# Design review: an antibody Fv against the minor tail protein

Target, the minor tail protein: MAEGWTKDPGAKLDYHFDWIRWLEAGESITTSTFEVTAGLTVENTENVATNTTVWLSGGQRGQAYTITNRVVTSAGRIDERSAILRVRDR

Starting Fv, with VH and VL each numbered sequentially: VH: EVQLQQSGAELVRAGSSVKMSCKASGYTFTKWVINWVKQRPGQGLEWIGYIVTLNGEGKYNEKFKGKTTLTVDKSSSTAYMQLRSLTSEDSAVYFCARNGGGGYKYAFAYWGQGTTLTVSS VL: DIQMTQTTSSLSASLGDRVTISCRASQDISNYLNWYQQKPDGTVSLLIYYASNLLSGVPSRFSGSGSGTDYSLTISNLEQEDIATYFCQQSYSYPTTFGGGTKLEIK

The two are predicted to dock like this:
């Protein structure tokens, strides 16, 4: 179950997925992509070893957005995870 | 059981293009890339690239960029390889292959039967 | 790119013989070396992974050895069904690359 990230409407913040429990020993992430619900902007992304990061800005006050991370590993395995980002009310 | 079934032999003219298929069964198709391998007589095996079956993104050996396009149809669990601007150098047997798991996760544990392509002048 | 070299392109031996097929990498591949068998009908099968581990169902007369840049496949007590071409492959880095193959024939 993907649960709550938050941000203020004007903030640009980074958010992380930790893949270590899903990866096998010695396996690393070779490709990471992000898909977000319309209204958010992906400013930057990165992946280091077993973690992926997305930098997000935008979003309308009081709205919730889905952030989906898709990865391909050094062993040709594919998976995705999602999180819900809520942009705060006033 | 994991199976990869490839389309039949092709005879095509130089300068044209061809599209061949690799139908997967026995596992969750979108959880694994599909690799493609070229075998010319006397030249051994060359890795062409793989397709990310979940989103259709291809990773290519630099040697084959521009020659090759990899695609997928998730609803039929089928990967495709298209070759364009065919020459005699493209005459080969083409295989699809999938990685194993666990201890042999970096090896190609499952192979299609191969598709023979003959390019005529 | 990592080059894989199998210097012997073809090899003839008698039933019951022991043969060794060599494979050399252009750099250290840390045992990320796999061996494949291609039967005359074109069928390709994985035999050995991580230099020396036999895939389940592969006869024990097959063995793999080596480290660093130098690897070998040994087939003891050759049988008729061993007529095939044998390929090594490095899975250390992309692009994954294969040796040129060694065709084994039985006299």
């Amino acid at each position: 179950m993907a649960e709550g990230w938050t941000k203020d409407p004007g903030a640009k913040l980074d958010y992380h997925f930790d893949w270590i429990r899903w990866l096998e020993a010695g396996e690393s992430i070779t490709t990471s992509t992000f898909e977000v619900t319309a209204g958010l902007t992906v400013e930057n992304t990165e992946n280091v070893a077993t973690n992926t990061t997305v930098w997000l800005s935008g979003g309308q006050r009081g709205q919730a957005y889905t952030i989906t991370n898709r990865v391909v590993t050094s062993a040709g395995r594919i998976d995705e995870r999602s999180a819900i980002l809520r942009v705060r009310d006033r | 059981e994991v199976q990869l079934q490839q389309s039949g032999a092709e005879l095509v003219r130089a300068g044209s293009s061809v599209k061949m298929s690799c139908k997967a069964s026995g596992y969750t198709f979108t959880k694994w890339v599909i690799n493609w391998v070229k075998q010319r007589p006397g030249q051994g095996l060359e890795w062409i690239g793989y397709i990310v079956t979940l989103n259709g993104e291809g990773k290519y050996n630099e040697k084959f960029k521009g020659k090759t396009t990899l695609t997928v149809d998730k609803s039929s669990s089928t990967a495709y390889m298209q070759l364009r601007s065919l020459t005699s150098e493209d005459s080969a047997v083409y295989f699809c292959a999938r990685n194993g798991g666990g201890g042999y996760k970096y090896a190609f544990a499952y192979w299609g039967q191969g598709t023979t392509l003959t390019v005529s002048s | 790119d990592i080059q894989m070299t199998q210097t012997t392109s073809s090899l003839s031996a008698s039933l019951g013989d022991r043969v060794t097929i060599s494979c050399r990498a252009s750099q250290d591949i840390s045992n990320y070396l796999n061996w494949y068998q291609q039967k005359p009908d074109g069928t390709v099968s994985l035999l050995i992974y991580y230099a020396s581990n036999l895939l389940s169902g592969v006869p024990s007369r097959f063995s793999g050895s080596g480290s660093g840049t130098d690897y070998s496949l040994t087939i003891s007590n050759l049988e008729q069904e061993d007529i095939a071409t044998y390929f090594c492959q490095q899975s250390y880095s992309y692009p994954t690359t294969f040796g040129g193959g060694t065709k084994l024939e039985i006299k």

All structures and binding outcomes here are computational estimates, and none has been measured.

## The heavy-chain loops and CDR-L3

Step 1 applies VH Thr30→Asp/Leu54→His and ranks far worse than the starting design, which remains the reference, the best design so far. In that design, VH Leu54 lies against target Arg70, Ile78 and Glu80, while VH Thr30 only grazes target Ile78. The variant cannot be placed reliably on the target, so its contacts are unknown. Losing a hydrophobic partner for Ile78 may matter, but either replacement could be responsible.

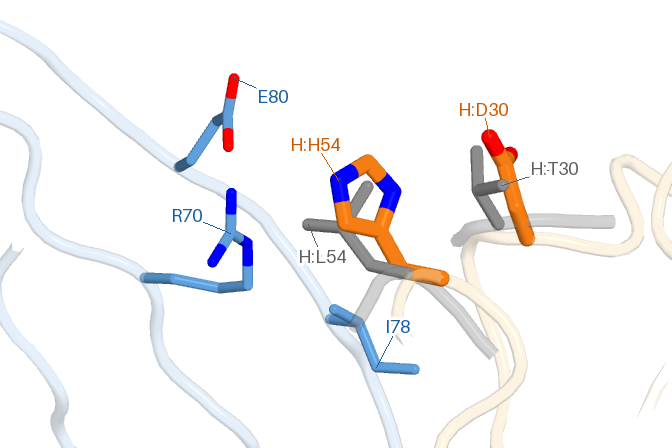
VH Thr30→Asp/Leu54→His near target Arg70, Ile78 and Glu80, with old side chains in gray, new ones in orange and target residues in blue. The close-ups each come from a single predicted structure, whose polar contacts are dashed; the text counts only contacts that most of the models share.

In step 2, VH Val52→Asp/VL Ser93→Pro comes out ahead in the prediction, and both replacements enter the reference. VH Val52 touches target Val72 and Ile78, whereas the aspartate keeps only Val72, and VH Leu54 loses target Glu80. Neither residue at VL 93 makes a consistent contact at this stage. The contacts do not explain the gain, although proline might help by stiffening CDR-L3.

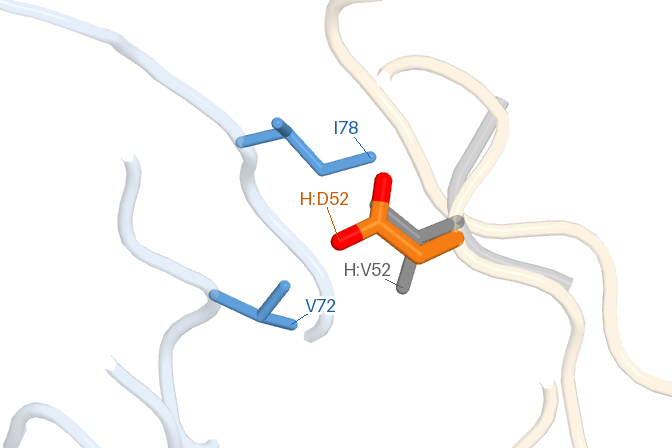
VH Val52→Asp beside target Val72 and Ile78.

Step 3, VH Asn99→Thr/Gly102→His, is predicted to destabilize the complex greatly and is dropped. VH Thr99 hydrogen-bonds to the backbone of target Ala75, a residue the asparagine rests against. VH His102 trades the glycine's backbone hydrogen bond to target Glu24 for contact along Glu24, Ala25 and Gly26 and a bond to the Ala25 backbone. Meanwhile VH Lys105 loses its own bond to Ala25 and its contact with Ala75, and VH Tyr106 loses its bond to Gly26. VH Leu54 regains target Glu80, but the new interactions seem a poor exchange for the established CDR-H3 network.

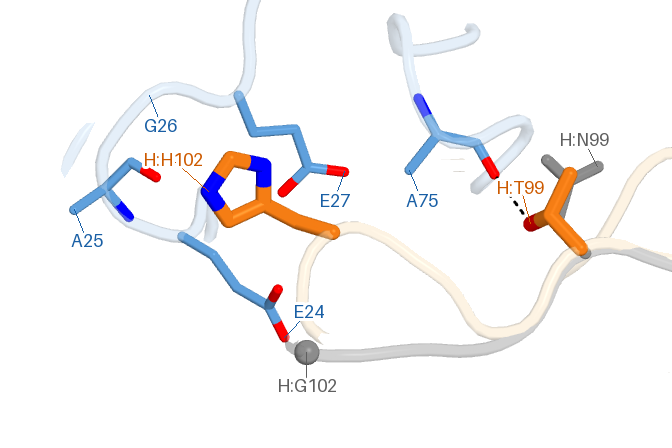
VH Asn99→Thr/Gly102→His with target Glu24 to Glu27 and Ala75, the old binder superimposed on the new pose.

With VH Leu54→Phe/Lys105→Tyr, step 4 ranks far lower than the reference. VH Phe54 retains target Arg70 but gives up Ile78. VH Tyr105 keeps target Ala75 and touches Glu24 in place of Glu27, without the lysine's hydrogen bond to the Ala25 backbone. Rigid rings may fit these sites less well than aliphatic chains, though the cost cannot be divided between the two.

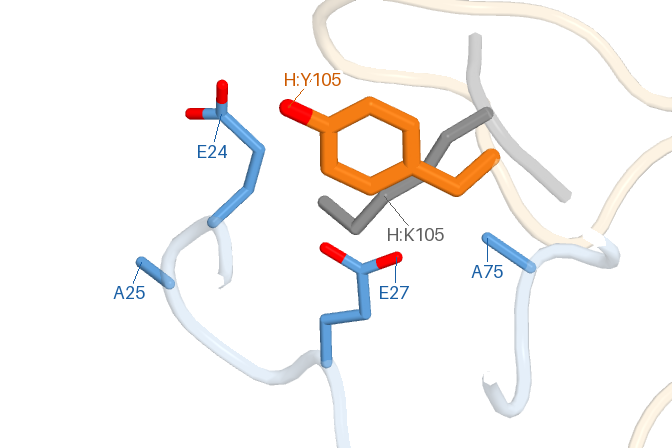
VH Lys105→Tyr among target Glu24, Ala25, Glu27 and Ala75.

Step 5 introduces VL Tyr94→Leu/Pro95→Tyr, which ranks better and becomes the reference. Where VL Tyr94 only brushes target Ser74 and Gly76, the leucine settles against Ser74. VL 95 has no lasting target contact before or after. Elsewhere, VH Leu54 picks up target Glu80 and VH Tyr106 loses a hydrogen bond to Ser74. The smaller leucine may fit this target loop more closely, or removing the proline may reshape CDR-L3.

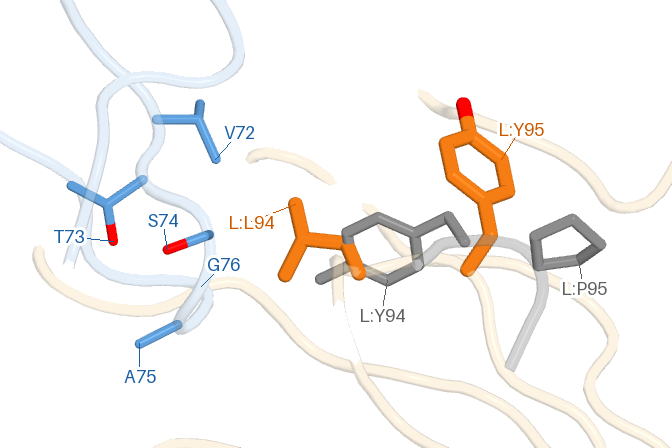
VL Tyr94→Leu/Pro95→Tyr by target Val72 to Gly76, the old binder superimposed on the new pose.

## Heavy-chain contacts with the target strands and Glu24 loop

VH Leu54→Tyr/Tyr106→Gly, step 6, comes out behind in the prediction. VH Tyr54 meets target Arg70 instead of the leucine's Ile78 and Glu80. VH Gly106 merely skims target Ser74 and Ala75, losing the tyrosine's close contact with Ser74 and its hydrogen bond to the Gly26 backbone. VH Lys105 also loses Ala75. New contacts from VH Asn99 to target Gly76 and from the VH Gly103 backbone to target Glu24 apparently cannot offset these losses.

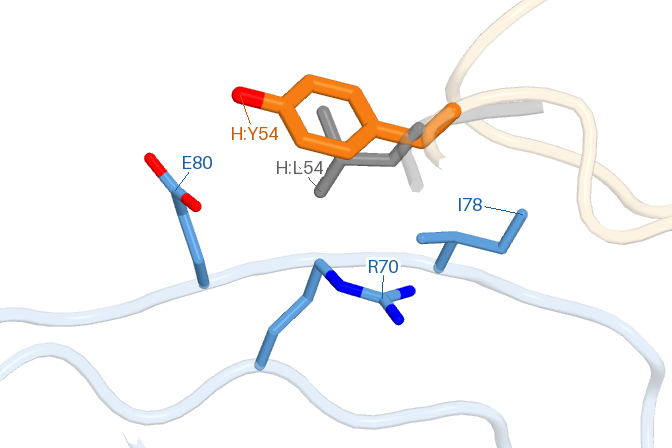
VH Leu54→Tyr with target Arg70, Ile78 and Glu80.

Step 7 makes VH Trp32→Tyr/Lys105→Arg and ranks lower, leaving the reference unchanged. Either ring at VH 32 lies against target Arg77. VH Arg105 preserves the lysine's contacts and adds a salt bridge to target Glu24. VH Asp52 also recovers target Val72, and VL Tyr92 bonds to the target Gly26 backbone. The one visible loss is the backbone hydrogen bond from VH Gly102 to Glu24, so the contacts account poorly for the result.

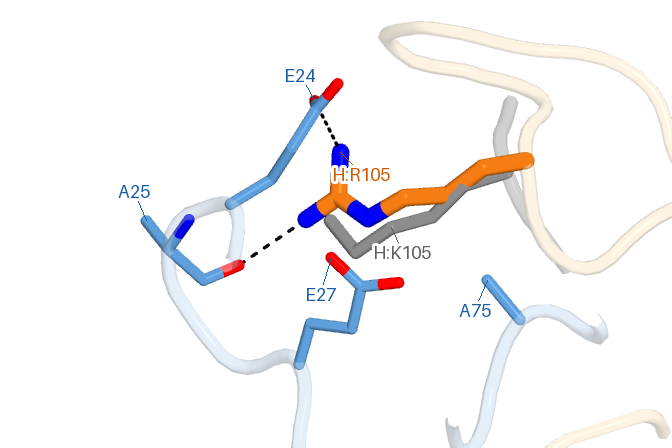
VH Lys105→Arg next to target Glu24, Ala25, Glu27 and Ala75.

The single replacement of step 8, VH Asn55→Gln, is predicted to stabilize the complex and is carried forward. The asparagine has no persistent target contact, whereas the glutamine hydrogen-bonds to target Thr33 and leans on Arg70. VH Asp52 regains target Val72 as well. The likely explanation is reach: an extra methylene brings the same amide group within range of the target's strands.

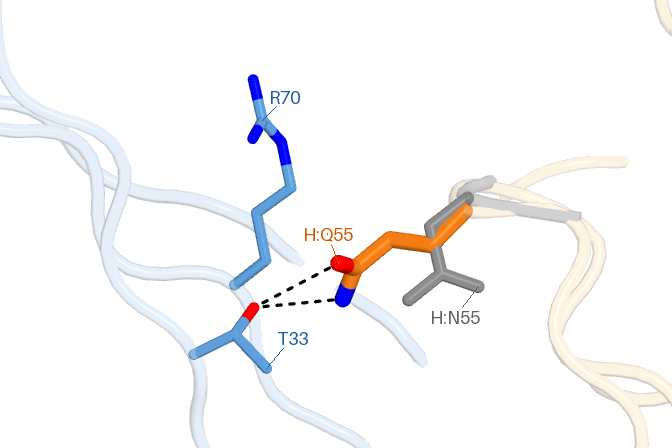
VH Asn55→Gln with target Thr33 and Arg70.

In step 9, VH Gly102→Arg/Tyr106→Val ranks worse than this new reference. VH Arg102 has only marginal contact with target Glu24, where the glycine makes a backbone hydrogen bond. VH Val106 scarcely reaches target Ser74, while the tyrosine covers Ser74 and Ala75 and bonds to both Ser74 and the Gly26 backbone. Too much bulk at VH 102 and too little at VH 106 are both plausible causes.

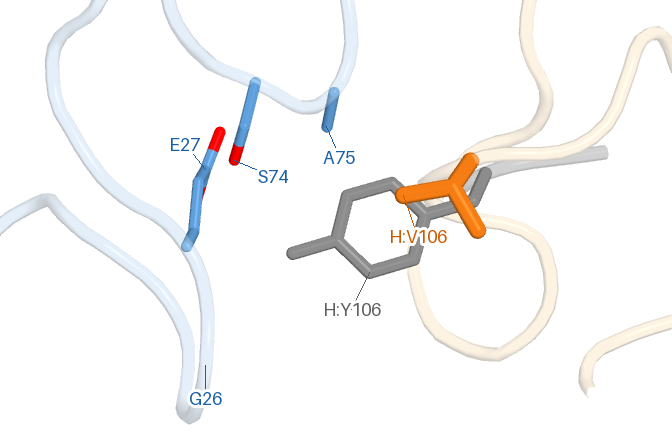
VH Tyr106→Val near target Gly26, Glu27, Ser74 and Ala75.

Step 10, VH Trp32→Asp/Tyr50→Leu, comes out far behind in the prediction. In the reference, VH Trp32 rests on target Arg77 and VH Tyr50 lightly touches target Val72. No dependable bound arrangement emerges for the variant. Aspartate could in principle pair with arginine, but it lacks a broad aromatic face, which may be what this site needs. The change at VH 50 could also disturb the Fv itself.

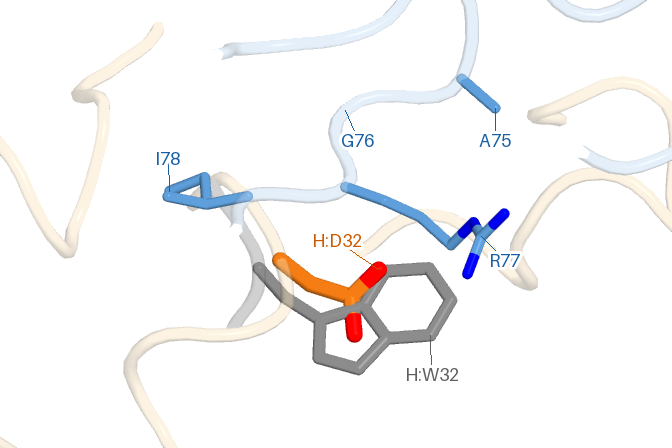
VH Trp32→Asp with target Ala75 to Ile78, the variant superimposed on the earlier design's pose.

## Around the target's Glu24 and Ser74 loops

VH Gly101→Asn, step 11, ranks about level with the reference and is not kept. The glycine grazes target Glu24, and the asparagine finds no regular partner. VH Lys105 gains a salt bridge to Glu24 and VL Leu94 gains contact with target Ala75, without evident benefit. As in step 7, a salt bridge to Glu24 does not guarantee a higher rank.

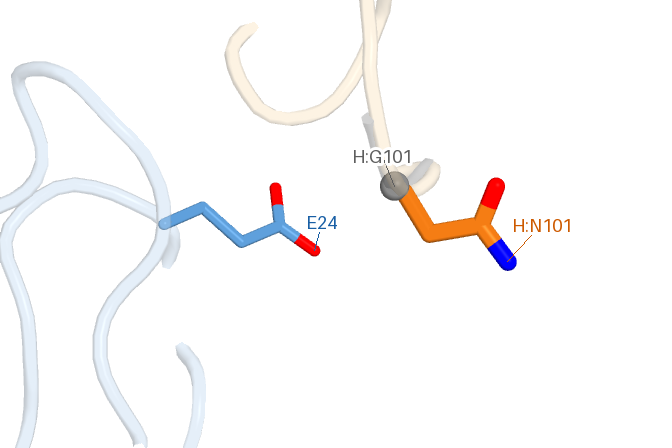
VH Gly101→Asn beside target Glu24.

Step 12 tests VH Lys105→His, which is predicted to destabilize the complex. The lysine runs along target Glu24 and Ala75 and hydrogen-bonds to the Ala25 backbone, and the histidine sustains none of this. Because the replacement stands alone, the loss belongs to this position. Histidine is probably too short and rigid to deliver a donor to that backbone.

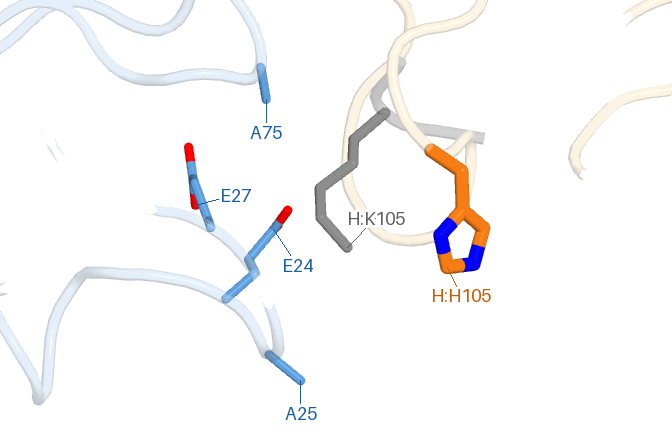
VH Lys105→His with target Glu24, Ala25, Glu27 and Ala75.

In step 13, VL Leu94→Glu leaves the ranking essentially unchanged, and the leucine stays. It contacts target Thr30 and Ser74, while the glutamate only just reaches Thr30. These contacts therefore seem to contribute little, which cautions against crediting leucine's fit for the gain in step 5.

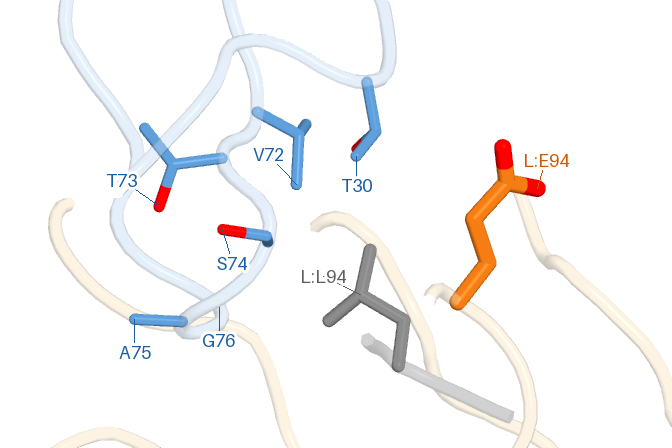
VL Leu94→Glu near target Thr30 and Val72 to Gly76.

## The target's Ile78 strand and neighboring loops

Step 14 combines VH Lys31→Thr/Val33→Ala and ranks lower. The backbone-to-backbone hydrogen bonds survive, from VH 31 to target Ile78 and from VH 33 to target Gly76, and VH Trp32 adds contact with Gly76. However, threonine cannot form the lysine's salt bridge with target Asp79, and alanine falls short of Ile78. This suggests that at least one of these side chains adds something beyond the backbone pairing.

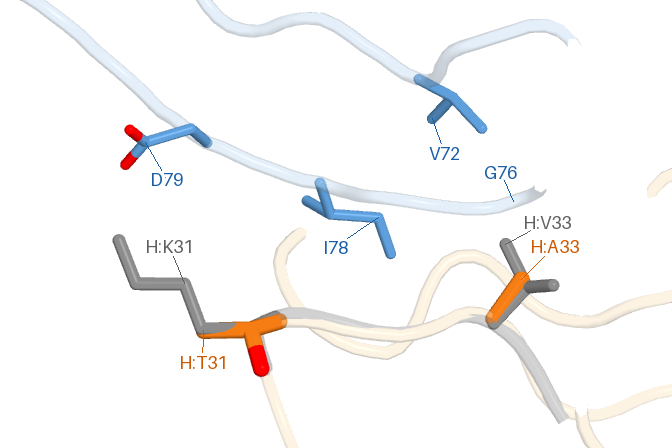
VH Lys31→Thr/Val33→Ala with target Val72, Gly76, Ile78 and Asp79.

With VH Tyr106→Trp, step 15 comes out about even in the prediction, so the reference keeps tyrosine. The tryptophan lies against target Gly26 and Ser74 without the tyrosine's hydrogen bonds to them, and target Ala75 now meets VL Leu94 instead. A large ring may matter more here than the hydroxyl, or the extra surface may compensate for the missing bonds.

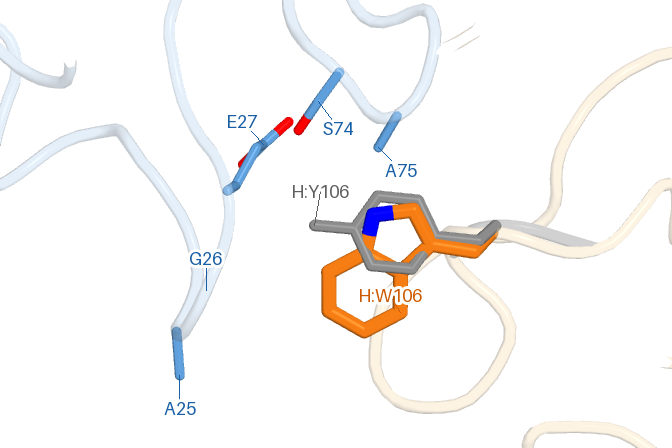
VH Tyr106→Trp among target Ala25 to Glu27, Ser74 and Ala75.

Step 16, VH Leu54→Asp/Tyr106→Trp, ranks far worse. VH Trp106 again lacks the tyrosine's hydrogen bonds, here touching target Gly26, Glu27 and Ser74. Since it is neutral alone, the loss points to VH Asp54, by itself or in combination. The aspartate forms a salt bridge with target Arg70, but abandons Ile78 and sits near the like charge of Glu80. VH Asp52 also pairs with Arg70 and leaves target Val72. Lost hydrophobic contact and repulsion probably outweigh the new salt bridges.

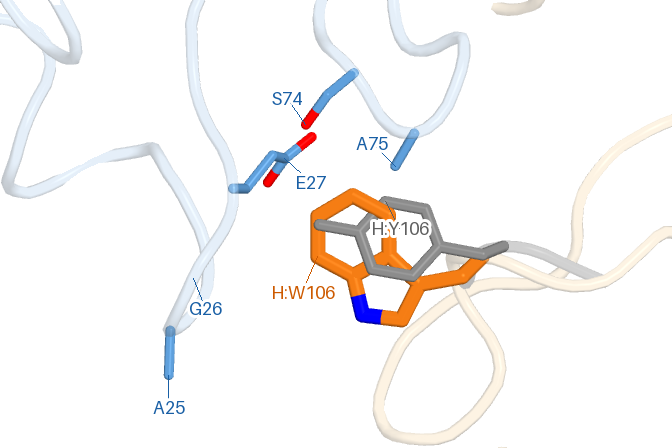
VH Tyr106→Trp in step 16, with target Ala25 to Glu27, Ser74 and Ala75.

## The whole interface

The best design is the reference set in step 8, carrying VH Val52→Asp/Asn55→Gln and VL Ser93→Pro/Tyr94→Leu/Pro95→Tyr. It ranks far higher than the start, and its interface is predicted with confidence.

Final Fv: VH: EVQLQQSGAELVRAGSSVKMSCKASGYTFTKWVINWVKQRPGQGLEWIGYIDTLQGEGKYNEKFKGKTTLTVDKSSSTAYMQLRSLTSEDSAVYFCARNGGGGYKYAFAYWGQGTTLTVSS VL: DIQMTQTTSSLSASLGDRVTISCRASQDISNYLNWYQQKPDGTVSLLIYYASNLLSGVPSRFSGSGSGTDYSLTISNLEQEDIATYFCQQSYPLYTTFGGGTKLEIK

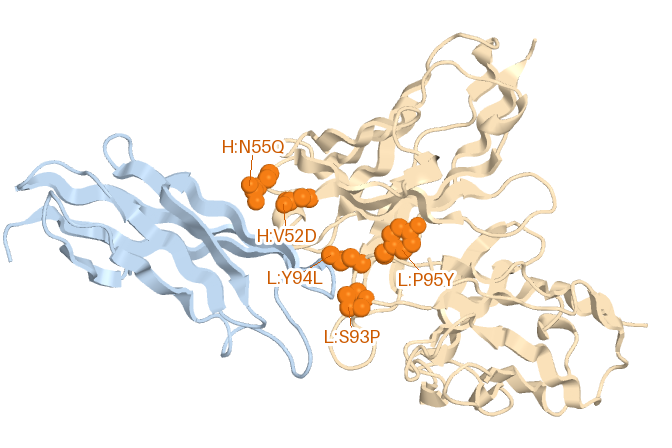
The final complex, with the target in pale blue, the binder in pale orange and side chains that differ from the start as orange spheres.

Along the target's strands, the predictions favor a CDR-H1 whose backbone pairs with target Gly76 and Ile78, with lysine at VH 31 for target Asp79, tryptophan at VH 32 for Arg77 and valine at VH 33 for Ile78. The evidence for these side chains comes from paired replacements. In CDR-H2 they favor leucine at VH 54 against target Ile78 and an amide long enough to reach target Thr33 from VH 55, the only gain traced to a single replacement.

At the target's loops, the predictions favor glycine at VH 102, lysine at VH 105 reaching the target Ala25 backbone, and a large aromatic residue at VH 106. VH Asp52 and the CDR-L3 replacements are worth retaining, with VL Pro93 and Leu94 both meeting target Ser74 in the final model, though their separate contributions are unresolved. VH 101 and VL 94 each tolerate the single replacement tested.

The predictions argue most directly against aspartate at VH 54 and histidine at VH 105. Less directly, they disfavor rings at VH 54, bulk at VH 102 and small residues at VH 106, as well as new polar contacts that displace the existing backbone hydrogen bonds or the hydrophobic cover on target Ile78.